# Redesigning a minibinder against a DUF2293 domain, one replacement at a time

The target is a DUF2293 domain-containing protein from the fungus *Daldinia*, and the binder is a 65-residue helical minibinder. The structures and the binding outcomes described here all come from computational prediction; none was measured.

Target sequence: MPKGYQFVRRGNGYITRNCRKQAHLEGHAVYVVTSAHTKTGIRVPTSIYLEVLENYHKTKDARAQDVRRKDMRLETNLRNSILSLFPQIPAEDITEVIEQTMKKNSGRVGRTRKLDIADKTRLAIRAHIRHRHTDYDKLLEQGVLRDEARKRVGLKVDRIVWEWGGGQWRTHVQNGCPK

Starting binder sequence: DNMSVDEAIDKIREYAEQGTLTREKAKDILRDFKEDDVALDIFLRVLSKYLSPEEIEEVMKLLYN

Modelled complex:
């Protein structure tokens, strides 16, 4: 262990991320620690770790509140986008799409800034249909490769997307889906 | 350890812009997302700008087999 360095165990994304960020900004090396091909943590200057840890505790409640506020805003935006793009979607499917988008991977996809809300909605709807309204999961259980399984159910997914979006495709053929 | 979707997209673009994007690097980036269908869809769209369909099929095989 380099002199003046502190081991920071994996598990707290705020601490790990901010330690790396601050070390980089100050021109200090960050050492990744691995055991049996698994990253177990990092080593950063002790002063950086202590400052980040202090800020973690000082801001913990505010950061949790910010996450909750962002999640509520995302849920509202997603619901409105679903209703706008898919006016014929059944209500129970709306609930399931929102739950899946907000729950899985702590909202990792839902928080991306690389896609607008309409694109997020279309992808979430397609994934939902694939799992709940096709044999996709059964195909995967039978050992069908994911790419092949996606191809086999694609027409059914496209048909349901078209049905739920009724009237939406009058001017731009995104799926002029035949049966 | 938990790379965000945005960070993964940026990494793919960085490798592609540097001319160093390989099927193994794409597989490594996608590994943490293999169970997230929506994330996978996003990454396949991004990869299609830089990799051929055949290369993408190989990435999928490496990822799941």
């Amino acid at each position: 262990m380099p002199k003046g360095y502190q081991f920071v165990r994996r598990g707290n994304g705020y601490i790990t991320r901010n330690c790396r960020k601050q070390a980089h900004l100050e021109g200090h090396a960050v050492y990744v620690v691995t055991s049996a091909h698994t990253k177990t943590g990092i080593r950063v200057p002790t002063s950086i770790y202590l400052e980040v840890l202090e800020n973690y505790h000082k801001t913990k409640d505010a950061r949790a509140q910010d996450v909750r506020r962002k999640d509520m805003r995302l849920e509202t935006n997603l619901r409105n986008s679903i209703l706008s793009l898919f006016p014929q979607i059944p209500a129970e499917d709306i609930t399931e799409v929102i739950e899946q988008t907000m729950k899985k991977n702590s909202g990792r996809v839902g928080r991306t800034r690389k896609l607008d809300i309409a694109d997020k909605t279309r992808l979430a709807i397609r994934a939902h249909i694939r799992h709940r309204h096709t044999d996709y999961d059964k195909l995967l259980e039978q050992g069908v490769l994911r790419d092949e399984a996606r191809k086999r159910v694609g027409l059914k997914v496209d048909r349901i997307v078209w049905e739920w979006g009724g009237g939406q495709w009058r001017t731009h053929v995104q799926n002029g889906c035949p049966k | 350890d938990n790379m965000s979707v945005d960070e993964a997209i940026d990494k793919i673009r960085e490798y592609a812009e540097q001319g160093t994007l390989t099927r193994e690097k794409a597989k490594d980036i996608l590994r943490d997302f293999k169970e997230d269908d929506v994330a996978l869809d996003i990454f396949l769209r991004v990869l299609s700008k830089y990799l051929s369909p055949e290369e993408i099929e190989e990435v999928m095989k490496l990822l799941y087999n």

The site poses a problem of charge. The target presents a crowd of basic side chains: Arg108, Arg111 and Lys114 on one side, Arg130, Arg146, Arg150 and Lys151 on the other. Between them lies a smaller, greasier patch around Val109, Leu115 and Leu123, with acidic Asp119 close by. A binder has to answer the positive charge while still finding something to pack against.

The starting binder meets the Arg108 to Lys114 stretch with its first helix, and the arginines around Arg130 and Arg150 with its third. Its fourth helix reaches Arg146. Each design below changes the parent sequence, meaning the best design so far.

## 1. Design 1: D6E + D41Q

A change is made to the binder: D6E + D41Q. The predicted outcome for binding is a decline, and the parent sequence stays. In the parent, Asp6 on helix 1 hydrogen-bonds to the target's Thr112 and to the backbone of Arg113, while Asp41 on helix 3 forms salt bridges with Arg130 and Arg150. The variant's pose is too uncertain to read new contacts from. Glutamine's lack of charge may weaken the hold on the two arginines, but the replacements were not separated.

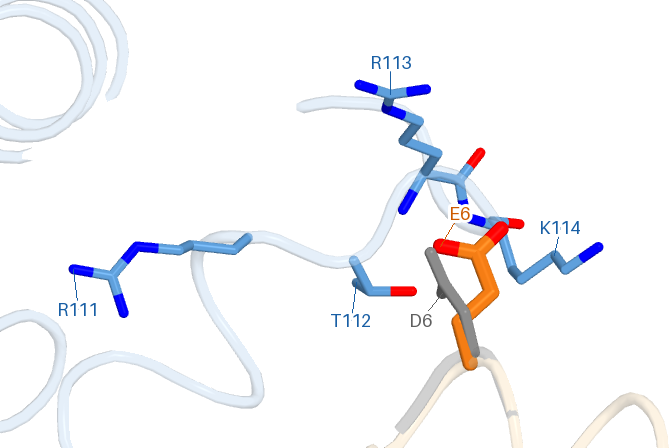
D6E, with the old side chain in gray, the new one in orange and the target's Arg111, Thr112, Arg113 and Lys114 in blue. Each close-up shows one of several predicted models, with close polar atoms joined by dashes; the description keeps to bonds found in a majority of the models.

## 2. Design 2: D1E

Replacement: D1E; predicted binding is essentially unchanged relative to the parent sequence, which is retained. Asp1 sits in the loop at the start of the chain, where it forms a salt bridge with the target's Arg10. Glu1 carries the same charge but holds no lasting contact. Since losing the bridge costs nothing in the prediction, it probably contributes little.

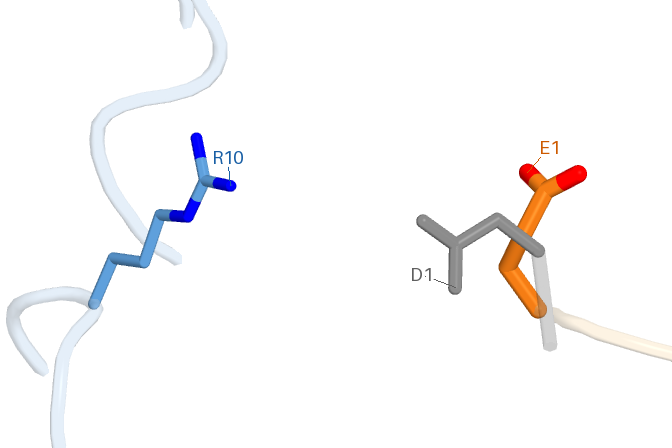
D1E, shown with the target's Arg10.

## 3. Design 3: V5S + D6A

The V5S + D6A change seems to hurt, according to the prediction, and is not kept. Both positions lie on helix 1. Val5 packs against the target's Arg108, Val109 and Thr112, and Asp6 makes the hydrogen bonds described above. No reliable pose emerges for the variant. Serine offers less nonpolar surface and alanine cannot hydrogen-bond through its side chain, so either loss could contribute.

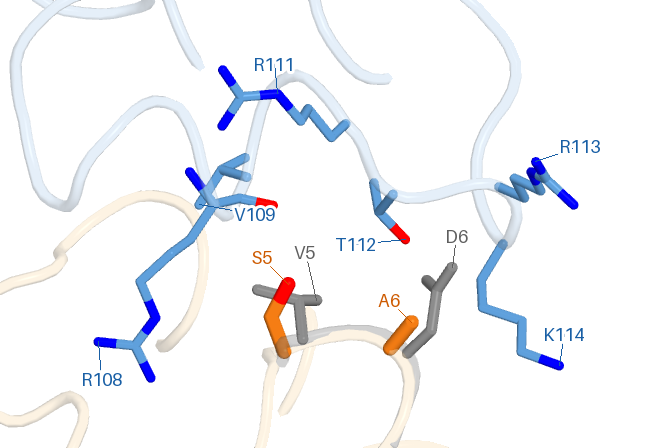
V5S and D6A, shown with the target's Arg108, Val109, Arg111, Thr112, Arg113 and Lys114.

## 4. Design 4: Y64N

A change is made near the end of helix 4: Y64N. The predicted outcome for binding is no real change, and the parent sequence stands. Tyr64 packs against the target's Arg146 and hydrogen-bonds to it. Asn64 gives up both contacts and rests against Leu145 instead. The contacts alone do not explain why that exchange costs nothing.

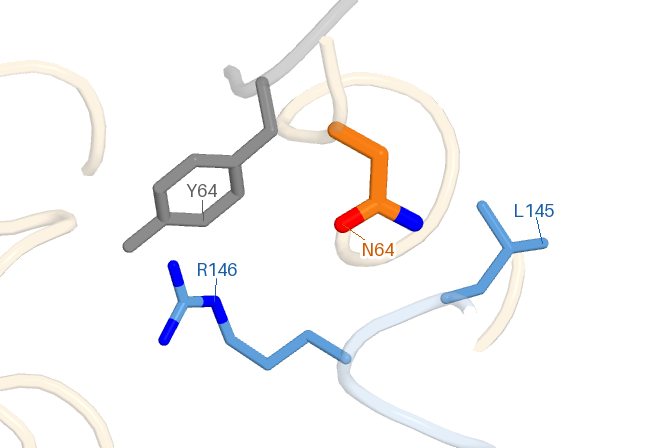
Y64N, shown with the target's Leu145 and Arg146.

## 5. Design 5: D6W

Replacement: D6W, alone this time; predicted binding is weakened relative to the parent sequence, which remains in place. Asp6 is a small acid that hydrogen-bonds to Thr112 and the Arg113 backbone and also lies against the target's Lys114. The model cannot place the tryptophan variant with confidence. A likely reason for the decline is that a bulky, uncharged ring cannot stand in for a compact acid among basic neighbors.

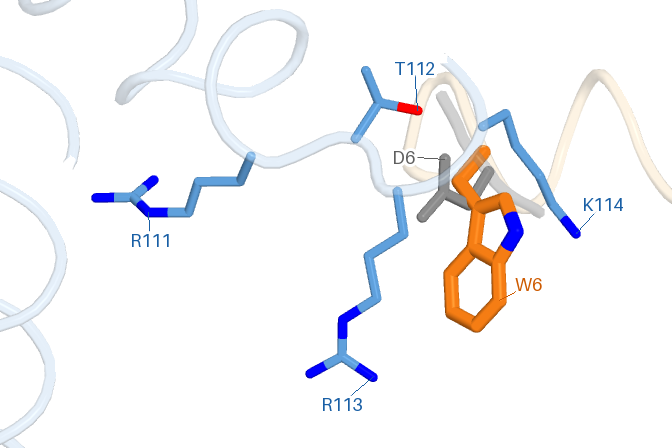
D6W, shown with the target's Arg111, Thr112, Arg113 and Lys114.

## 6. Design 6: R45Y + Y64K

The R45Y + Y64K change seems to help, by the model's estimate, and both replacements are carried forward. On helix 3, Arg45 has only slight contact with the target's Leu115 and Asp119. Tyr45 hydrogen-bonds to Asp119 and packs against it and Leu123. On helix 4, Lys64 loses tyrosine's contacts with Arg146 and touches Leu145. Elsewhere, Glu35 gains a salt bridge with Arg146, while Val5 and Phe33 lose some packing. Tyrosine's mix of ring and hydroxyl plausibly suits the spot beside Asp119, though the pair was tested only together.

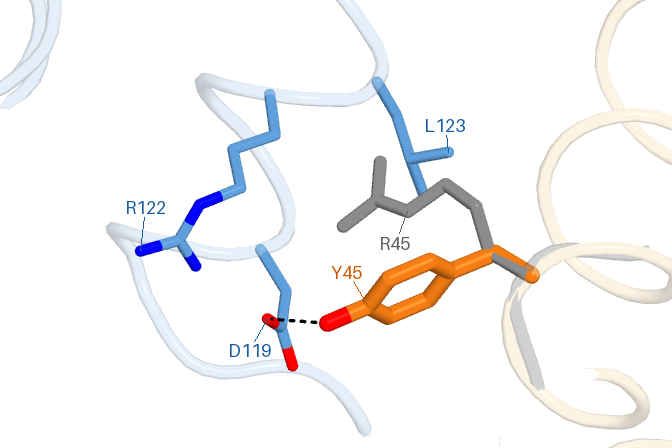
R45Y, shown with the target's Asp119, Arg122 and Leu123.

## 7. Design 7: I9T + D37Q

A change is made to the new parent: I9T + D37Q. The predicted outcome for binding is a large decline, so neither replacement is kept. Ile9 on helix 1 packs against the target's Lys114. Asp37, at the start of helix 3, bridges to Arg130, Arg146 and Arg150 and hydrogen-bonds to His131 and Tyr136. The variant has no trustworthy pose. Removing a negative charge that faces three arginines is a plausible main cost, but I9T may add to it.

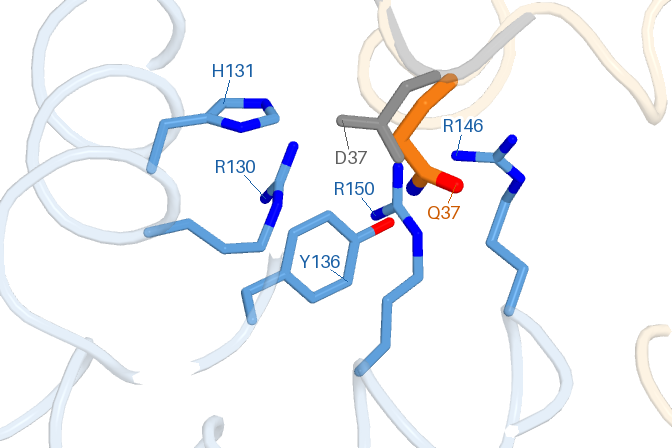
D37Q, shown with the target's Arg130, His131, Tyr136, Arg146 and Arg150.

## 8. Design 8: I9V + R13S

Replacements: I9V + R13S, both on helix 1; predicted binding is weakened relative to the parent sequence, which is kept. Ile9 packs against the target's Lys114, and Arg13 hydrogen-bonds to that residue's backbone. The contacts of Val9 and Ser13 cannot be read with confidence. Both new side chains are smaller and may reach the target less well, but the pair does not show which one matters.

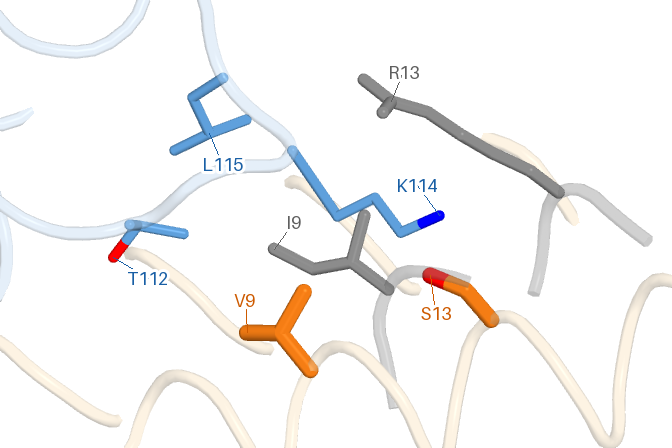
I9V and R13S, shown with the target's Thr112, Lys114 and Leu115.

## 9. Design 9: V38Q + F43L

The V38Q + F43L change seems to help in the prediction, and both replacements join the parent sequence. They lie on helix 3. Val38 packs against the target's Val109, whereas Gln38 packs against Arg108 and Arg111 and hydrogen-bonds to Arg111. Position 43 has no lasting target contact before or after. Nearby, Asp36 moves its salt bridge from Arg108 to Arg111, and Asp37 loses its contacts with Arg130 and His131. A polar side chain probably suits the arginine-rich edge better than valine, though any effect of F43L within the binder remains unresolved.

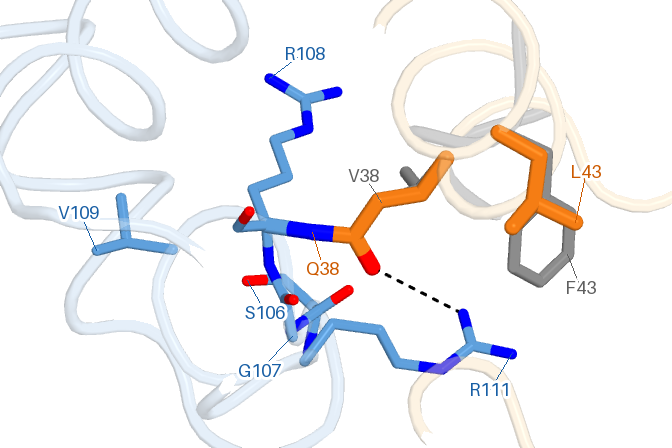
V38Q and F43L, shown with the target's Ser106, Gly107, Arg108, Val109 and Arg111.

## 10. Design 10: V5L

A change is made on helix 1: V5L. The predicted outcome for binding is a decline, and valine stays. Val5 now only grazes the target's Arg111 and Thr112, while Leu5 packs more firmly on Arg111. Lys49 also gains a salt bridge with Asp119, but Ile42 loses its packing on Thr112. On balance these contacts do not clearly account for the decline.

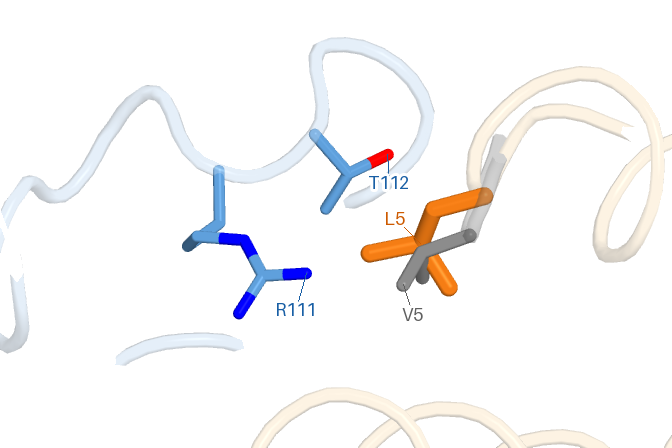
V5L, shown with the target's Arg111 and Thr112.

## 11. Design 11: K64Y

Replacement: K64Y; predicted binding is greatly improved relative to the parent sequence, and the change is carried forward. It restores the tyrosine of the starting binder on helix 4. Lys64 hardly meets the target's Asp147, whereas Tyr64 packs against both Arg146 and Asp147. An aromatic ring can lie against an arginine that would repel lysine, which probably helps. Tyr45 also gains packing on Leu115.

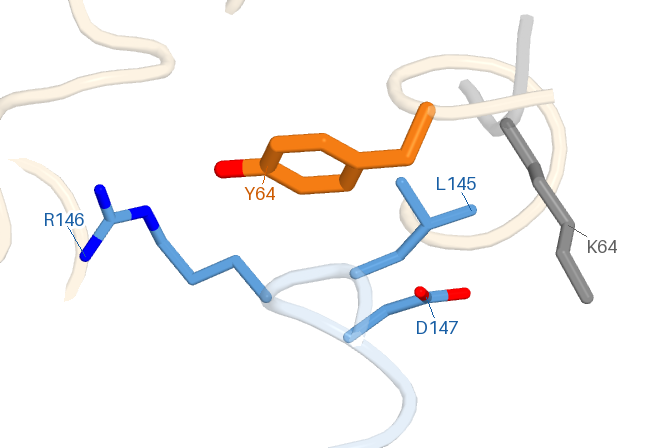
K64Y, shown with the target's Leu145, Arg146 and Asp147.

## 12. Design 12: D10W

The D10W change seems to hurt, as predicted by the model, and is dropped. Asp10 on helix 1 forms a salt bridge with the target's Lys114. Trp10 makes no steady contact with the target at all. The simplest inference is that losing a charge pair with lysine is not repaid by a large ring that finds no partner.

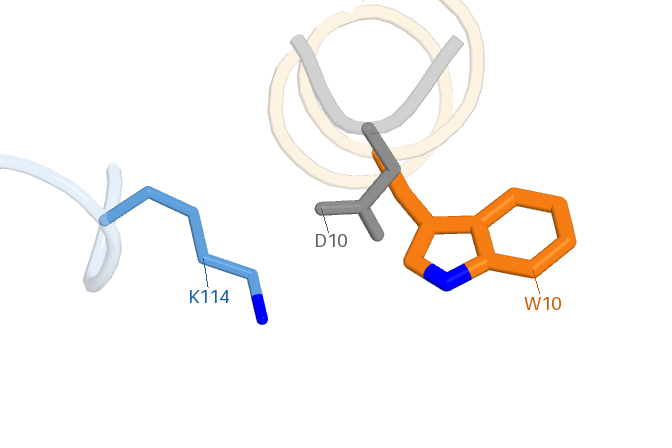
D10W, shown with the target's Lys114.

## 13. Design 13: Q38L + Y45R

A change is made at two helix 3 positions: Q38L + Y45R. The predicted outcome for binding is a steep decline, and the parent sequence is retained. Gln38 packs on the target's Arg111, while Leu38 turns to Val109, Leu123 and Ala124. Tyr45 packs on Leu115, Asp119 and Leu123 and hydrogen-bonds to Asp119; Arg45 keeps Leu123 and forms a salt bridge with Asp119. Meanwhile Glu35 and Asp36 lose their bridges to Arg146 and Arg111. Those lost charge pairs may outweigh the added greasy contact, but the blame cannot be divided between the two replacements.

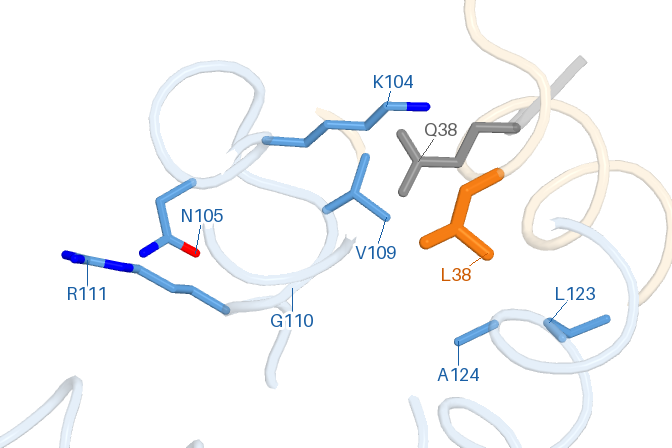
Q38L, shown with the target's Lys104, Asn105, Val109, Gly110, Arg111, Leu123 and Ala124.

## 14. Design 14: D36S + Y45V

Replacements: D36S + Y45V; predicted binding is severely weakened relative to the parent sequence, which stays. Asp36, in the loop before helix 3, forms a salt bridge with the target's Arg111. Tyr45 makes the contacts with Leu115, Asp119 and Leu123 already described. The variant yields no dependable pose. Serine cannot supply the charge, and valine cannot supply the hydroxyl or the ring, so both changes plausibly cost something.

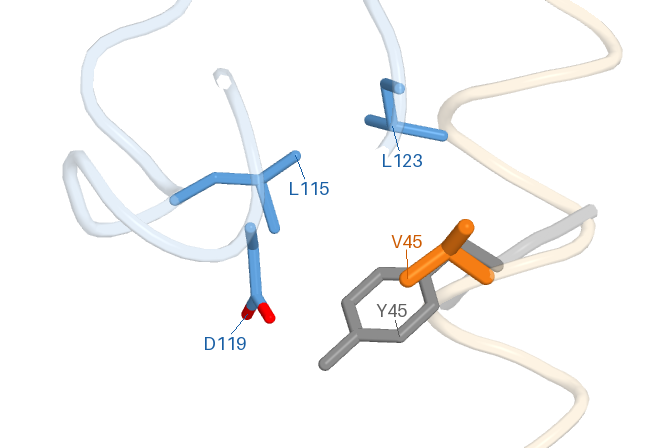
Y45V, shown with the target's Leu115, Asp119 and Leu123.

## 15. Design 15: L40Y

The L40Y change seems to hurt in the model's view, and leucine is kept. Leu40 on helix 3 scarcely meets the target's Arg146 and Arg150. Tyr40 packs on Arg150, and Ile9 and Asp10 gain packing too. However, Asp41 loses its salt bridge with Arg150, and the Asp37 backbone loses its hydrogen bond there. The larger ring may be displacing better contacts with that arginine.

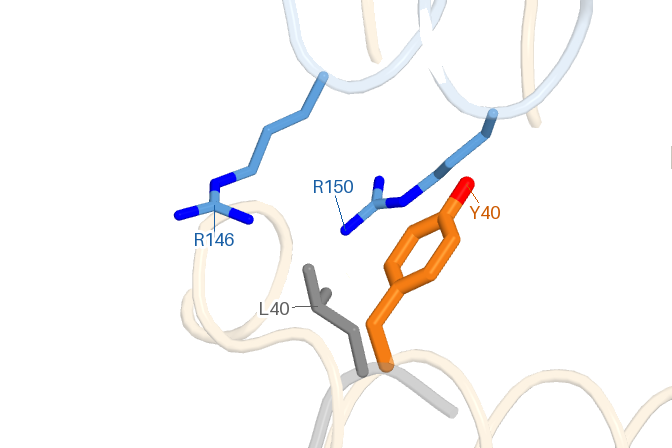
L40Y, shown with the target's Arg146 and Arg150.

## 16. Design 16: E35Q + V46T

A change is made to the binder: E35Q + V46T. The predicted outcome for binding is no meaningful change, so the parent sequence stands. Glu35, in the loop before helix 3, forms a salt bridge with the target's Arg146; Gln35 replaces it with a hydrogen bond. Val46 on helix 3 only brushes Leu115, and Thr46 has no steady contact. Glutamine's remaining polar contact may be enough here.

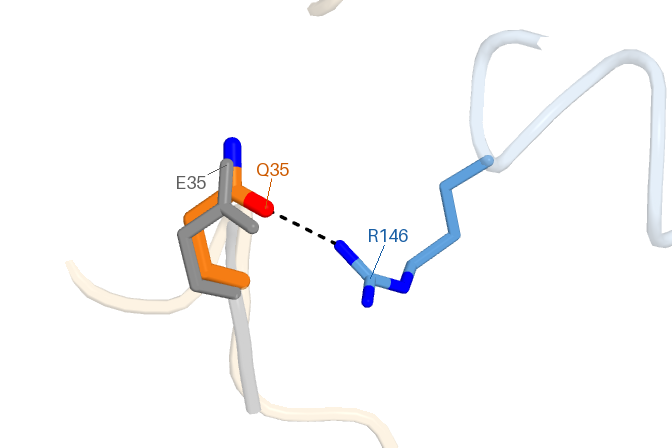
E35Q, shown with the target's Arg146.

## 17. Design 17: D6M

Replacement: D6M, on its own; predicted binding is weakened relative to the parent sequence, which is retained. Met6 still packs against the target's Thr112 and Lys114, and adds Arg113, but the aspartate's hydrogen bonds to Thr112 and the Arg113 backbone are gone. Packing survives while binding is expected to fall, which suggests that the polar contacts matter at this position.

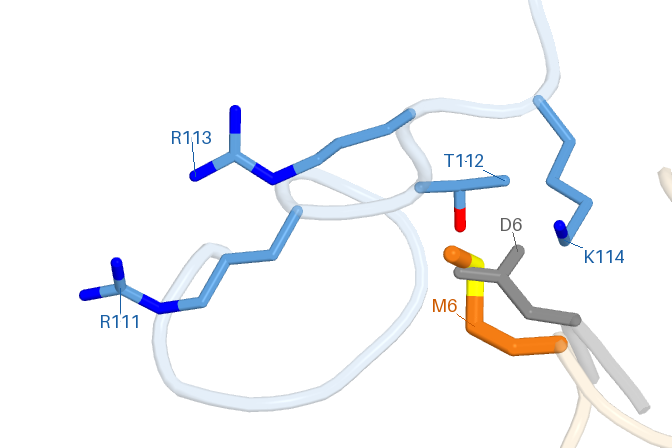
D6M, shown with the target's Arg111, Thr112, Arg113 and Lys114.

## 18. Design 18: E35V + Y45W

The E35V + Y45W change seems to do nothing appreciable to predicted binding, and it is not adopted. Val35 loses the salt bridge with the target's Arg146 and barely reaches it. Trp45 keeps tyrosine's packing and its hydrogen bond to Asp119, and adds contacts with Cys177 and Pro178. The wider ring's gains may offset the lost charge pair, though the two effects were not tested apart.

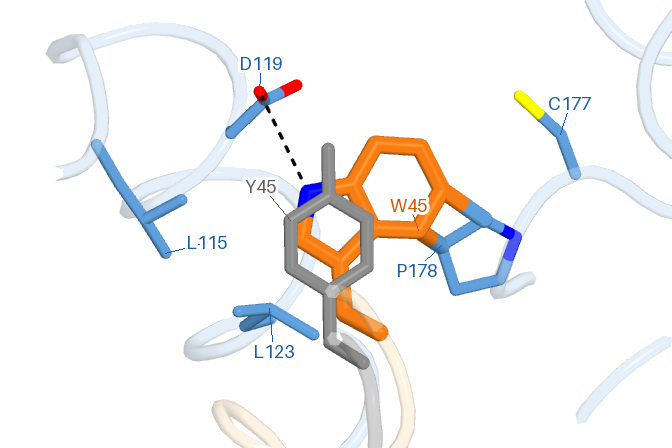
Y45W, shown with the target's Leu115, Asp119, Leu123, Cys177 and Pro178.

## The final design

The best design is the parent sequence established by K64Y. Relative to the starting binder it carries R45Y + V38Q + F43L, with the original tyrosine back at position 64, and it is predicted to bind far better.

Final binder sequence: DNMSVDEAIDKIREYAEQGTLTREKAKDILRDFKEDDQALDILLYVLSKYLSPEEIEEVMKLLYN

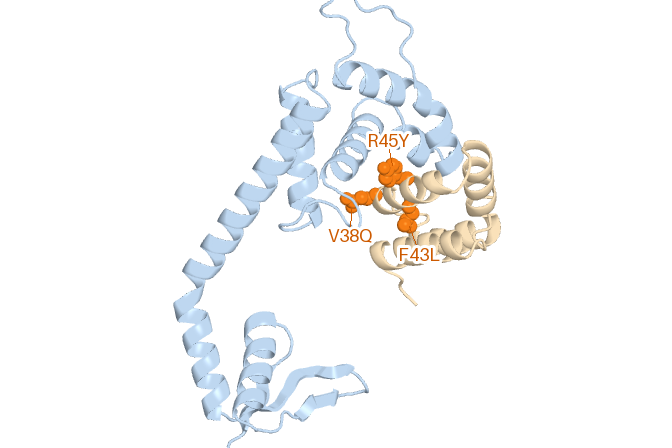
The whole final complex, with the target in pale blue, the binder in pale orange and the side chains that differ from the start as orange spheres.

## What this target wants from a binder

The predictions favor acids facing the target's basic residues. The clearest cases are on helix 1. Asp6 is preferred over tryptophan and methionine in single replacements, and Asp10 over tryptophan. Asp36, Asp37 and Asp41 look valuable for their salt bridges with arginines, but each was replaced only alongside another residue, so their individual worth is less certain. Position 35 seems more forgiving, although it too was tested only in pairs.

Aromatic side chains suit two places. At position 45, the predictions favor a ring that can pack near Leu115 and Leu123 and hydrogen-bond to Asp119; tryptophan appears tolerable, while arginine and valine appeared in designs with large predicted declines. At position 64, tyrosine is strongly preferred over lysine in the later parent, yet asparagine matched it in the starting binder, so its value depends on context.

Gln38 appears to suit the edge near Arg111, with the caution that it was always tested with a partner. Val5 and Leu40 are best left alone, since a larger side chain at either is predicted to hurt. Ile9 is also worth keeping, on weaker evidence from paired changes. Above all, the predictions advise against trading a well-placed aspartate for greasy bulk: extra packing does not reliably repay lost polar contacts.